# Designing an antibody Fv against a PilZ domain protein

The target is a PilZ domain-containing protein from Bradyrhizobium.

Target sequence: MVILPDRRKSARNPSLDDALIRFDDLSLCCVVRDITEDGAALWADQHSELPDRFTLIIPPSKTCLCSVVWRKGGWVGVKFVTE

Starting Fv, with each chain numbered sequentially: VH: QVQLQQSGAELVRPGTSVKVSCKASGYDLDRREIEWIKQRPGQGLEWIGVIFFVLDKANYNEKFRVKATLTADKSSSTAYMQLSSLTSDDSAVYFCARWPLDYWGQGTLVTVSA VL: DIVMTQAAPSVPVTPGESVSISCRSSKSFDGSNGISQLFWFLQRPGQSPQVLIYRVSNRRSGVPDRFSGSGSGTAFTLRISRVEAEDVGVYYCMQGPLLPLTFGSGTRLEIK

A model of the two together, with the target as the first chain:
């Protein structure tokens, strides 16, 4: 069972801070959790607007092309797509 | 309605720093980030980085990661770019533009001269 | 990084004629819906760049229909029919939203 931390309001971040999701002409703020070299779990308030593929922008210089592998509530699990 | 108003031209000495501003209005700043672009005289366009008002955090082109510092002040709707350790290679026009680059500031000329 | 190449640094044209400007990417870049996120900009002398075309073929509001974009994969074209004097400037392609954003080197449109 995937443990979903209560992070809707809490500032507890076990791996990384705030990041941006970019798709088309839009950007959404998200919180990154459990990031590895292969994927991450993201919390996004407006997650229902997210397409199956998008760019994850992690300040100050990291960018990941993401493919969604699961969705649960405000959480979105992604794998990083290599090109 | 959408406007990006940049600060005026700068004439500065090598080894100093300069800070360029970009005041944004007419749209939701939390939903549209500001891109910074460099253009040397007679040359093409080069992306420096992006500043997110909602986070006051930036992502950089690695080429500019040490040279440029991008910040935002959401209360004044203003994005800033600071360039450090200036050399003649930094002489250029610097543009701000909002994503997806549909509105651009007028550009700020920075001239680095001994 | 995705390299954007505009092989022609300039293209001469007679007013009223049509011209095509080419742009090539070092690899494919698909957006969220499988459509390449390719932009075309015009920079007129002394002005900021302005977007003409987004997502390969969509004209920004206010851009005349004599500007059209096409292409797929790694090869893209901007076509300008019935060229006017106001069309003089440098045309840039750009890929996004992948970071770093990367521009082609530009193609200057020159009136003969």
């Amino acid at each position: 069972m995937v443990i979903l931390p209560d992070r809707r309001k809490s500032a507890r971040n076990p791996s990384l801070d705030d990041a941006l999701i970019r798709f088309d002409d839009l950007s959404l703020c998200c919180v990154v959790r459990d990031i590895t070299e292969d994927g991450a779990a993201l919390w996004a308030d407006q997650h229902s607007e997210l397409p199956d593929r998008f760019t994850l922008i992690i300040p100050p210089s990291k960018t990941c092309l993401c493919s969604v592998v699961w969705r649960k509530g405000g959480w979105v699990g992604v794998k990083f797509v290599t090109e | 309605q959408v406007q990006l108003q940049q600060s005026g031209a700068e004439l500065v000495r090598p080894g100093t720093s300069v800070k360029v501003s970009c005041k944004a209005s007419g749209y939701d700043l939390d939903r549209r980030e500001i891109e910074w672009i460099k253009q040397r005289p007679g040359q093409g366009l080069e992306w420096i980085g992006v500043i997110f008002f909602v986070l006051d955090k930036a992502n950089y082109n690695e080429k500019f990661r040490v040279k440029a510092t991008l910040t935002a002040d959401k209360s004044s709707s203003t994005a800033y770019m600071q360039l450090s350790s200036l050399t003649s290679d930094d002489s250029a026009v610097y543009f701000c533009a909002r994503w997806p680059l549909d509105y651009w500031g007028q550009g700020t000329l920075v001239t680095v001269s001994a | 990084d995705i390299v954007m190449t505009q092989a022609a640094p300039s293209v001469p044209v007679t007013p009223g004629e049509s011209v095509s400007i080419s742009c090539r990417s070092s690899k494919s870049f698909d957006g969220s819906n499988g459509i390449s996120q390719l932009f075309w900009f015009l920079q007129r002398p002394g002005q900021s760049p302005q977007v003409l075309i987004y997502r390969v073929s969509n004209r920004r509001s206010g851009v005349p229909d004599r500007f059209s974009g096409s292409g797929s994969g790694t090869a893209f074209t901007l076509r300008i029919s019935r060229v006017e004097a106001e069309d003089v400037g440098v045309y840039y392609c750009m890929q996004g939203p992948l970071l770093p954003l990367t521009f082609g080197s530009g193609t200057r449109l020159e009136i003969k």

Every structure here is a computed model, and every binding outcome is a prediction drawn from those models rather than a measurement.

## Around target Arg22 and Asp24

Q: Heavy Glu33 forms a salt bridge with target Arg22 and a hydrogen bond with Ser27, while light Pro97 rests against Arg22. What follows from heavy Glu33 to Leu with light Pro97 to Gly?

A: The variant is expected to be a much weaker binder than the starting template, and no reliable complex emerges. Leucine cannot pair with arginine's charge, a likely cost, though glycine may also loosen CDR-L3.

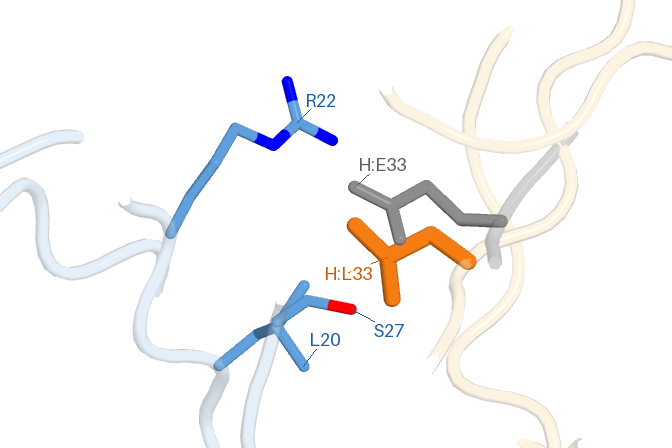
Heavy Glu33 to Leu near target Leu20, Arg22 and Ser27, with the old side chain gray, the new one orange and target residues blue. Throughout, dashed lines are the polar contacts of just the one model drawn; some don't hold up in repeat predictions, and the text doesn't count them.

Q: Light Ser32, in CDR-L1, grazes target Arg53. What does Ser32 to Asp do?

A: Predicted binding is about the same, so the template stays. The aspartate lands near target Asp24, where like charges may cancel any attraction to Arg53.

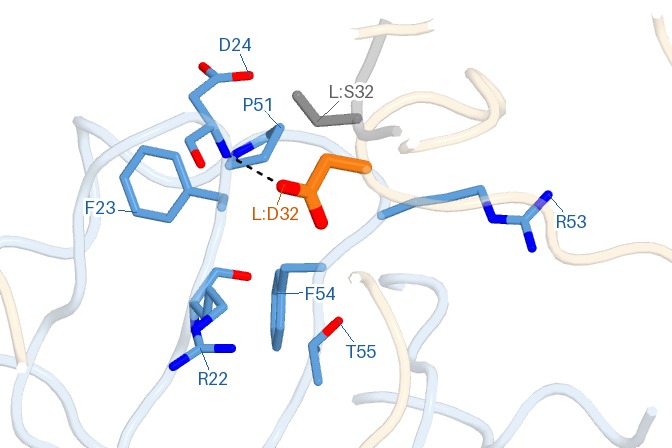
Light Ser32 to Asp near target Asp24 and Arg53.

Q: Heavy Glu33 pairs with target Arg22, and heavy Pro100 in CDR-H3 lies against Asp25. How does Glu33 to Gln fare with Pro100 to Ala?

A: A much weaker binder is expected, with no dependable pose. Glutamine keeps glutamate's shape without its charge, which points to the salt bridge, but losing proline's rigidity could also matter.

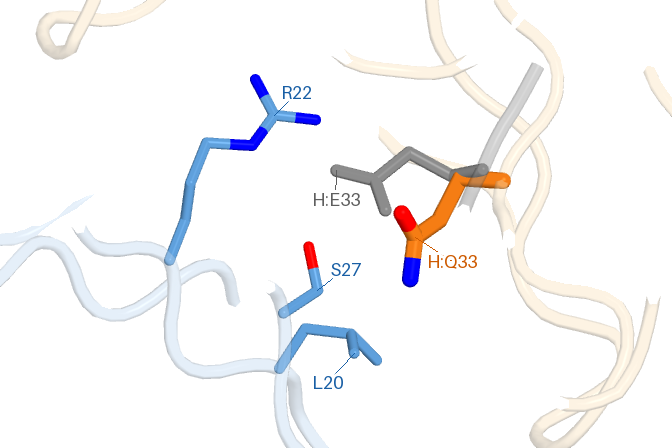
Heavy Glu33 to Gln near target Arg22 and Ser27, overlaid on the template's pose.

## CDR-H2 and the other loops

Q: Heavy Phe52 covers target Leu20 and Ile57, two hydrophobic strand residues. What comes of Phe52 to His?

A: The variant is expected to bind about as well, and is not kept. Histidine retains Leu20 but lets go of Ile57. Contacts gained elsewhere, including heavy Val54 against target Cys29, may compensate.

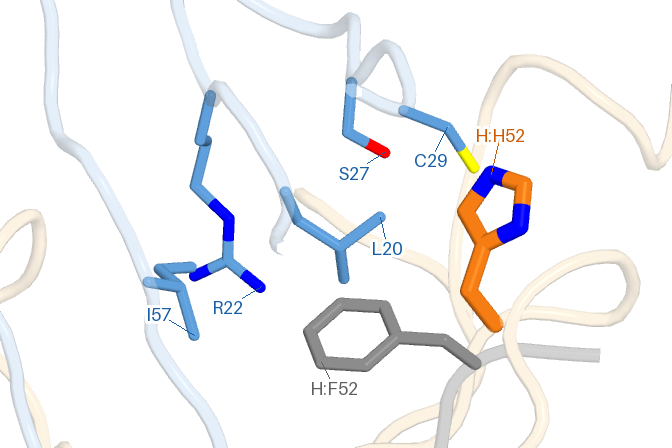
Heavy Phe52 to His near target Leu20 and Ile57.

Q: Heavy Lys57 leans on target Pro59, and heavy Ala58 just reaches Pro59 and Pro60. What about Lys57 to His with Ala58 to Met?

A: Together they are expected to make a much weaker binder, which the model cannot place with confidence. Trading a flexible lysine for a ring while enlarging its neighbour may disturb the fit against this target loop.

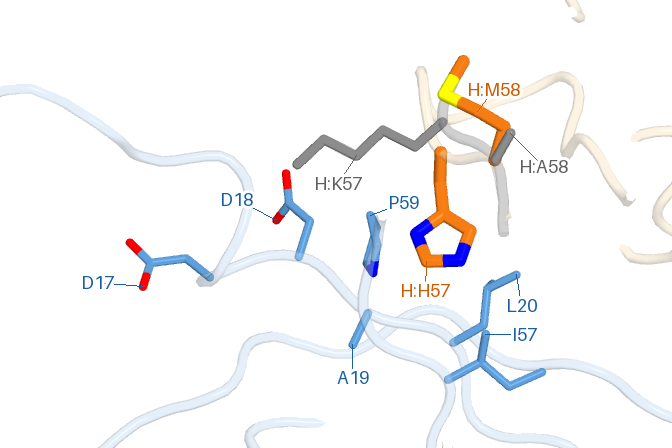
Heavy Lys57 to His and Ala58 to Met near target Ile57 and Pro59.

Q: Heavy Phe52 sits on target Leu20 and Ile57, and light Leu101 brushes Arg22. What happens with heavy Phe52 to Asp and light Leu101 to Gln?

A: This variant is expected to be a far weaker binder and has no settled pose. Burying a charge against hydrophobic side chains is plausibly costly, although the glutamine's share is unknown.

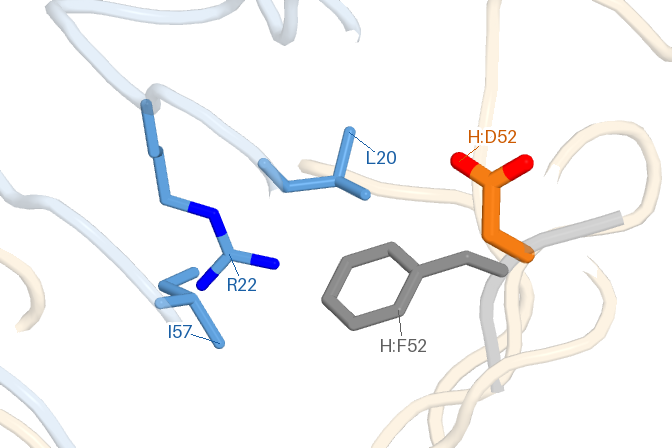
Heavy Phe52 to Asp near target Leu20, Arg22 and Ile57, overlaid on the template's pose.

Q: Light Ser32 has only its faint contact with target Arg53. How does Ser32 to Phe compare?

A: No real change in binding is expected, and the template stands. The ring meets target Asp24, a poor partner for a hydrophobic group. Light Pro97 leaves Arg22 and gains a backbone hydrogen bond to Thr55, without net benefit.

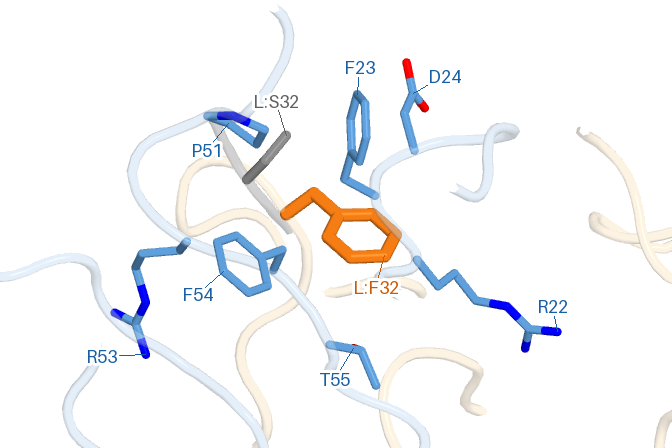
Light Ser32 to Phe near target Asp24 and Arg53.

Q: Heavy Pro100 touches target Asp25, and light Pro97 touches Arg22. What results from heavy Pro100 to Gly with light Pro97 to Ala?

A: The expectation is a much weaker binder, without a credible complex. Both edits shrink a side chain and free the backbone, so either loop may lose support.

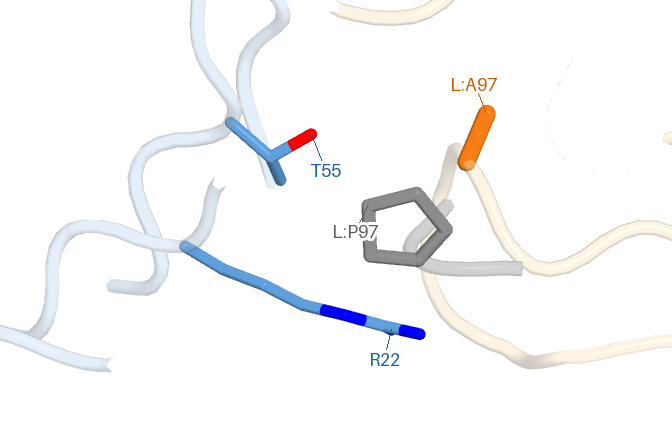
Light Pro97 to Ala near target Arg22 and Thr55.

Q: Heavy Lys57 and Ala58 face target Pro59, with Ala58 also skimming Pro60. What do Lys57 to Tyr and Ala58 to Phe bring?

A: The pair is expected to give a far weaker binder, and its placement is uncertain. Aromatic rings often stack well on proline, but both variants here suggest little room for added bulk.

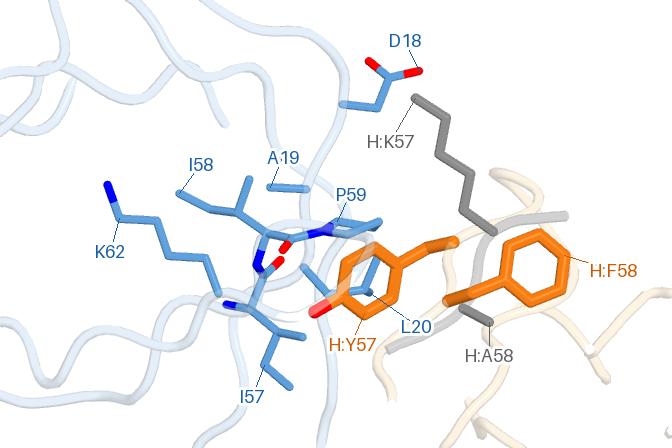
Heavy Lys57 to Tyr and Ala58 to Phe near target Ile57 and Pro59, overlaid on the template's pose.

## CDR-L3 and the target's strands

Q: Light Leu98 nestles against target Leu65. What is the effect of Leu98 to Tyr?

A: Expected binding is much as before, so the edit is set aside. Tyrosine keeps the Leu65 contact, suggesting that either large side chain can cover it.

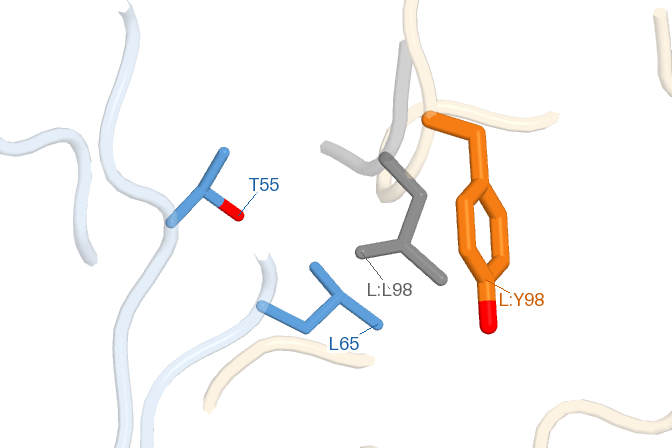
Light Leu98 to Tyr near target Thr55 and Leu65.

Q: Heavy Leu55 fits against target Asp18, Ala19, Leu20 and Cys29, while light Leu99 meets Ile57 and Thr63. How does heavy Leu55 to Phe with light Leu99 to Val turn out?

A: Although both edits stay hydrophobic, a much weaker binder is expected, with no trustworthy pose. Phenylalanine may crowd a snug site, or valine's branching may suit CDR-L3 poorly.

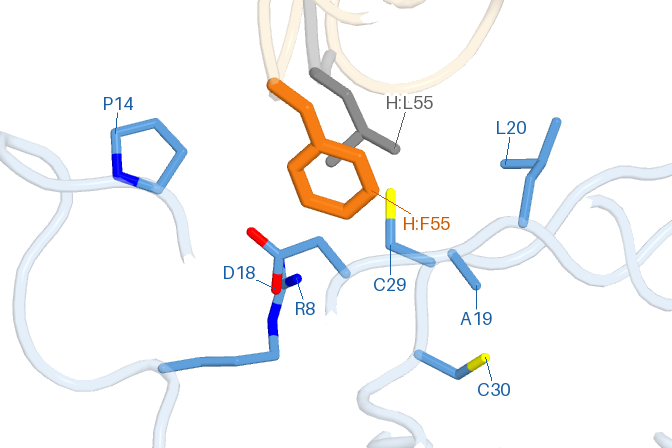
Heavy Leu55 to Phe near target Asp18, Ala19, Leu20 and Cys29.

Q: Light Pro97 lies against target Arg22. What does Pro97 to Leu do alone?

A: The variant is expected to be a much stronger binder and becomes the template. Leu97 reaches target Leu65, and its backbone hydrogen-bonds to Thr55. New hydrogen bonds also join light Leu99's backbone to Thr63 and light Gln37 to Asp24's backbone.

The Thr55 bond appeared earlier without benefit, so the gain more likely comes from hydrophobic packing and a better-seated loop. Small glycine and alanine could not offer that packing.

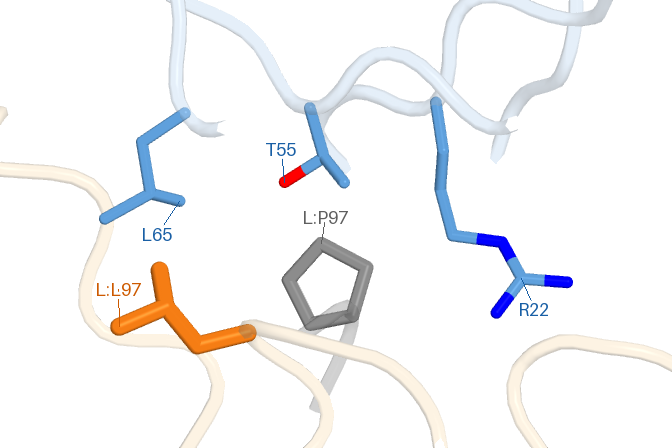
Light Pro97 to Leu near target Arg22, Thr55 and Leu65.

Q: Heavy Glu33 still engages target Arg22 and Ser27, and light Gly34 is just within reach of Arg53. What of heavy Glu33 to Lys with light Gly34 to Phe?

A: Against the new template, this is expected to be a far weaker binder, and no convincing complex forms. Lysine would repel Arg22. Every variant lacking Glu33's charge has fared badly, though each carries a second edit.

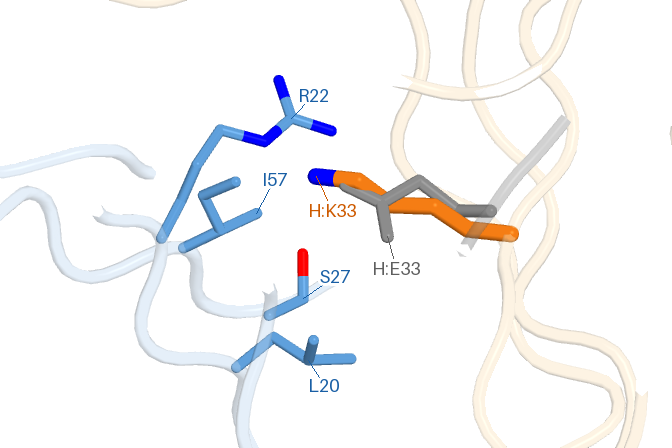
Heavy Glu33 to Lys near target Arg22 and Ser27, overlaid on the template's pose.

Q: Light Ser32 now skims target Leu65 and Glu83. Where does Ser32 to Ile lead?

A: It is expected to be neither a stronger nor a weaker binder, and the template holds. Isoleucine settles on Leu65, but light Ile35 loses target Phe54, perhaps an even trade.

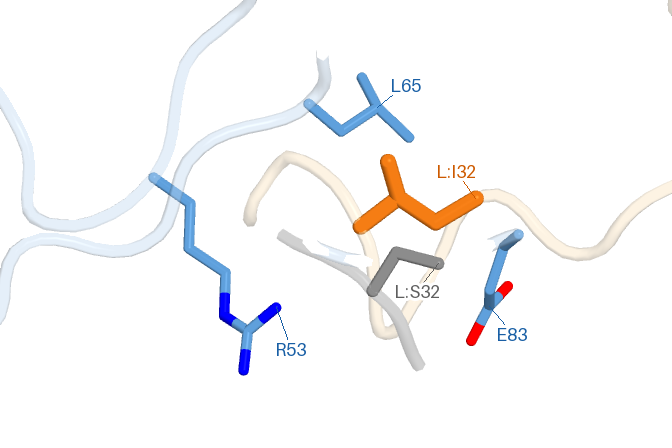
Light Ser32 to Ile near target Arg53, Leu65 and Glu83, with the old binder overlaid on the new pose.

Q: Heavy Glu35 makes another salt bridge to target Arg22, and light Leu98 now spans Thr63, Cys64 and Leu65. What follows heavy Glu35 to Thr with light Leu98 to Ser?

A: A much weaker binder is expected, with no well-defined pose. One edit removes a charge partner and the other strips hydrophobic cover, and either could be responsible.

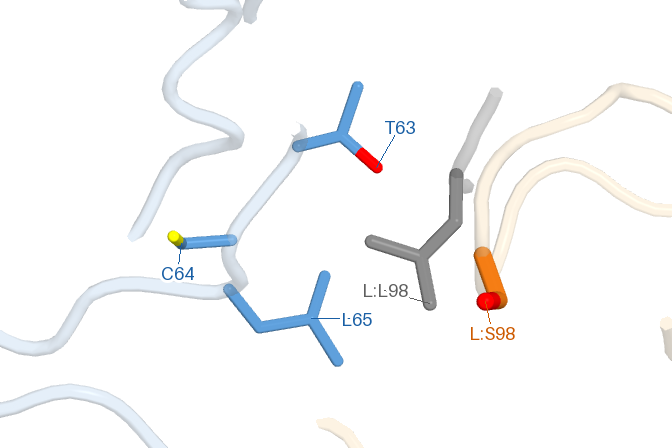
Light Leu98 to Ser near target Thr63, Cys64 and Leu65, overlaid on the template's pose.

## Around target Ile57 and Thr63

Q: Light Gly31 has no lasting target contact. Light Leu99 presses on target Ile57 and Thr63, with a backbone hydrogen bond to Thr63. What happens with Gly31 to Ile and Leu99 to Pro?

A: This is expected to be a stronger binder, and both edits enter the template. Pro99 preserves leucine's contacts, while Ile31 only grazes target Arg53. Heavy Asn59 and Glu62 gain hydrogen bonds to target Ser61. The local contacts do not explain the gain; a small shift in the Fv's seating might.

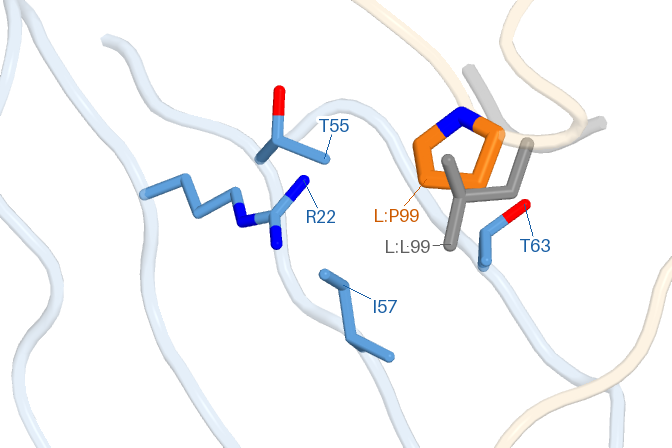
Light Leu99 to Pro near target Ile57 and Thr63.

Q: Heavy Asp30 lightly touches target Val2 and Leu4, and light Pro99 holds Ile57 and Thr63. How does heavy Asp30 to Ser with light Pro99 to Trp fare?

A: The variant is expected to be a much weaker binder and cannot be placed reliably. Tryptophan may be too large for this site, though the serine edit cannot be ruled out.

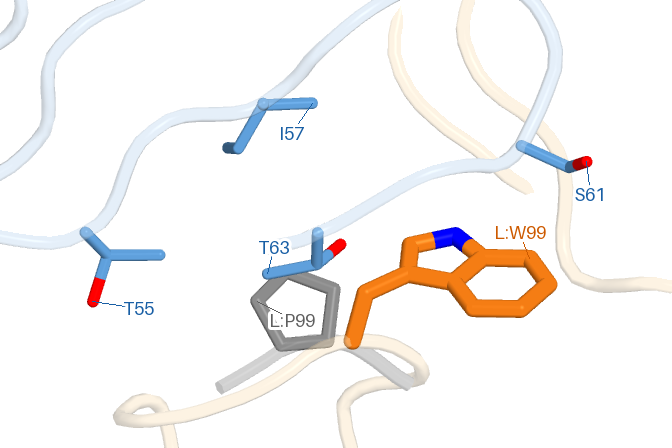
Light Pro99 to Trp near target Ile57, Ser61 and Thr63.

Q: Heavy Phe52 contacts target Leu20 and Ile57, while light Pro99 contacts Ile57 and Thr63. What comes of heavy Phe52 to Ile with light Pro99 to His?

A: A stronger binder is expected, and both edits are kept. Ile52 touches only Leu20, and His99 retains proline's contacts, including the backbone hydrogen bond. Heavy Glu33 now also meets Leu20, and light Ile35 regains target Phe54. A smaller residue at heavy 52 may allow closer seating, but histidine there gave no gain, and neither edit is tested alone.

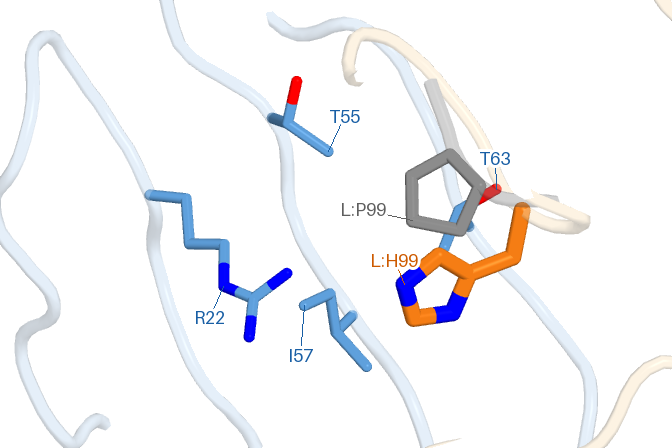
Light Pro99 to His near target Thr55, Ile57 and Thr63.

## What the target asks of a binder

The best design carries heavy Ile52 and light Ile31, Leu97 and His99. It has a confidently modelled interface and is expected to be a much stronger binder than the start.

Final sequence: VH: QVQLQQSGAELVRPGTSVKVSCKASGYDLDRREIEWIKQRPGQGLEWIGVIIFVLDKANYNEKFRVKATLTADKSSSTAYMQLSSLTSDDSAVYFCARWPLDYWGQGTLVTVSA VL: DIVMTQAAPSVPVTPGESVSISCRSSKSFDISNGISQLFWFLQRPGQSPQVLIYRVSNRRSGVPDRFSGSGSGTAFTLRISRVEAEDVGVYYCMQGLLHPLTFGSGTRLEIK

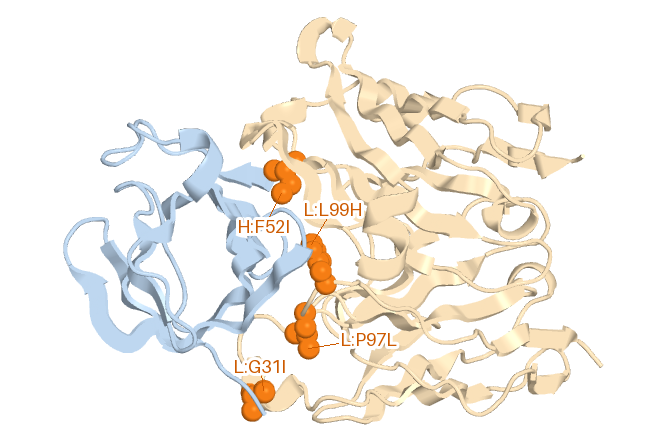
The whole final complex, with the target pale blue, the binder pale orange and side chains that differ from the start as orange spheres.

The predictions favor acidic side chains at heavy 33 and 35 to pair with target Arg22. Around target Leu20 and Cys29, they favor an uncharged residue at heavy 52 and leucine at heavy 55. Heavy Lys57, Ala58 and Pro100 appear best retained against the target's loops.

Along the target strands bearing Thr55, Ile57, Thr63 and Leu65, the models favor leucine at light 97, the only gain traced to a single edit. Light 98 suits a large hydrophobic side chain, and light 99 accepts leucine, proline or histidine, each with a backbone hydrogen bond to Thr63. Light 32 makes little difference.

The predictions disfavor removing or reversing the charges facing Arg22, placing an acid against Leu20, adding bulk at heavy 55, 57 and 58, shrinking light 97 or 98, and putting valine or tryptophan at light 99. These cautions all come from paired edits, so blame for any one remains an inference.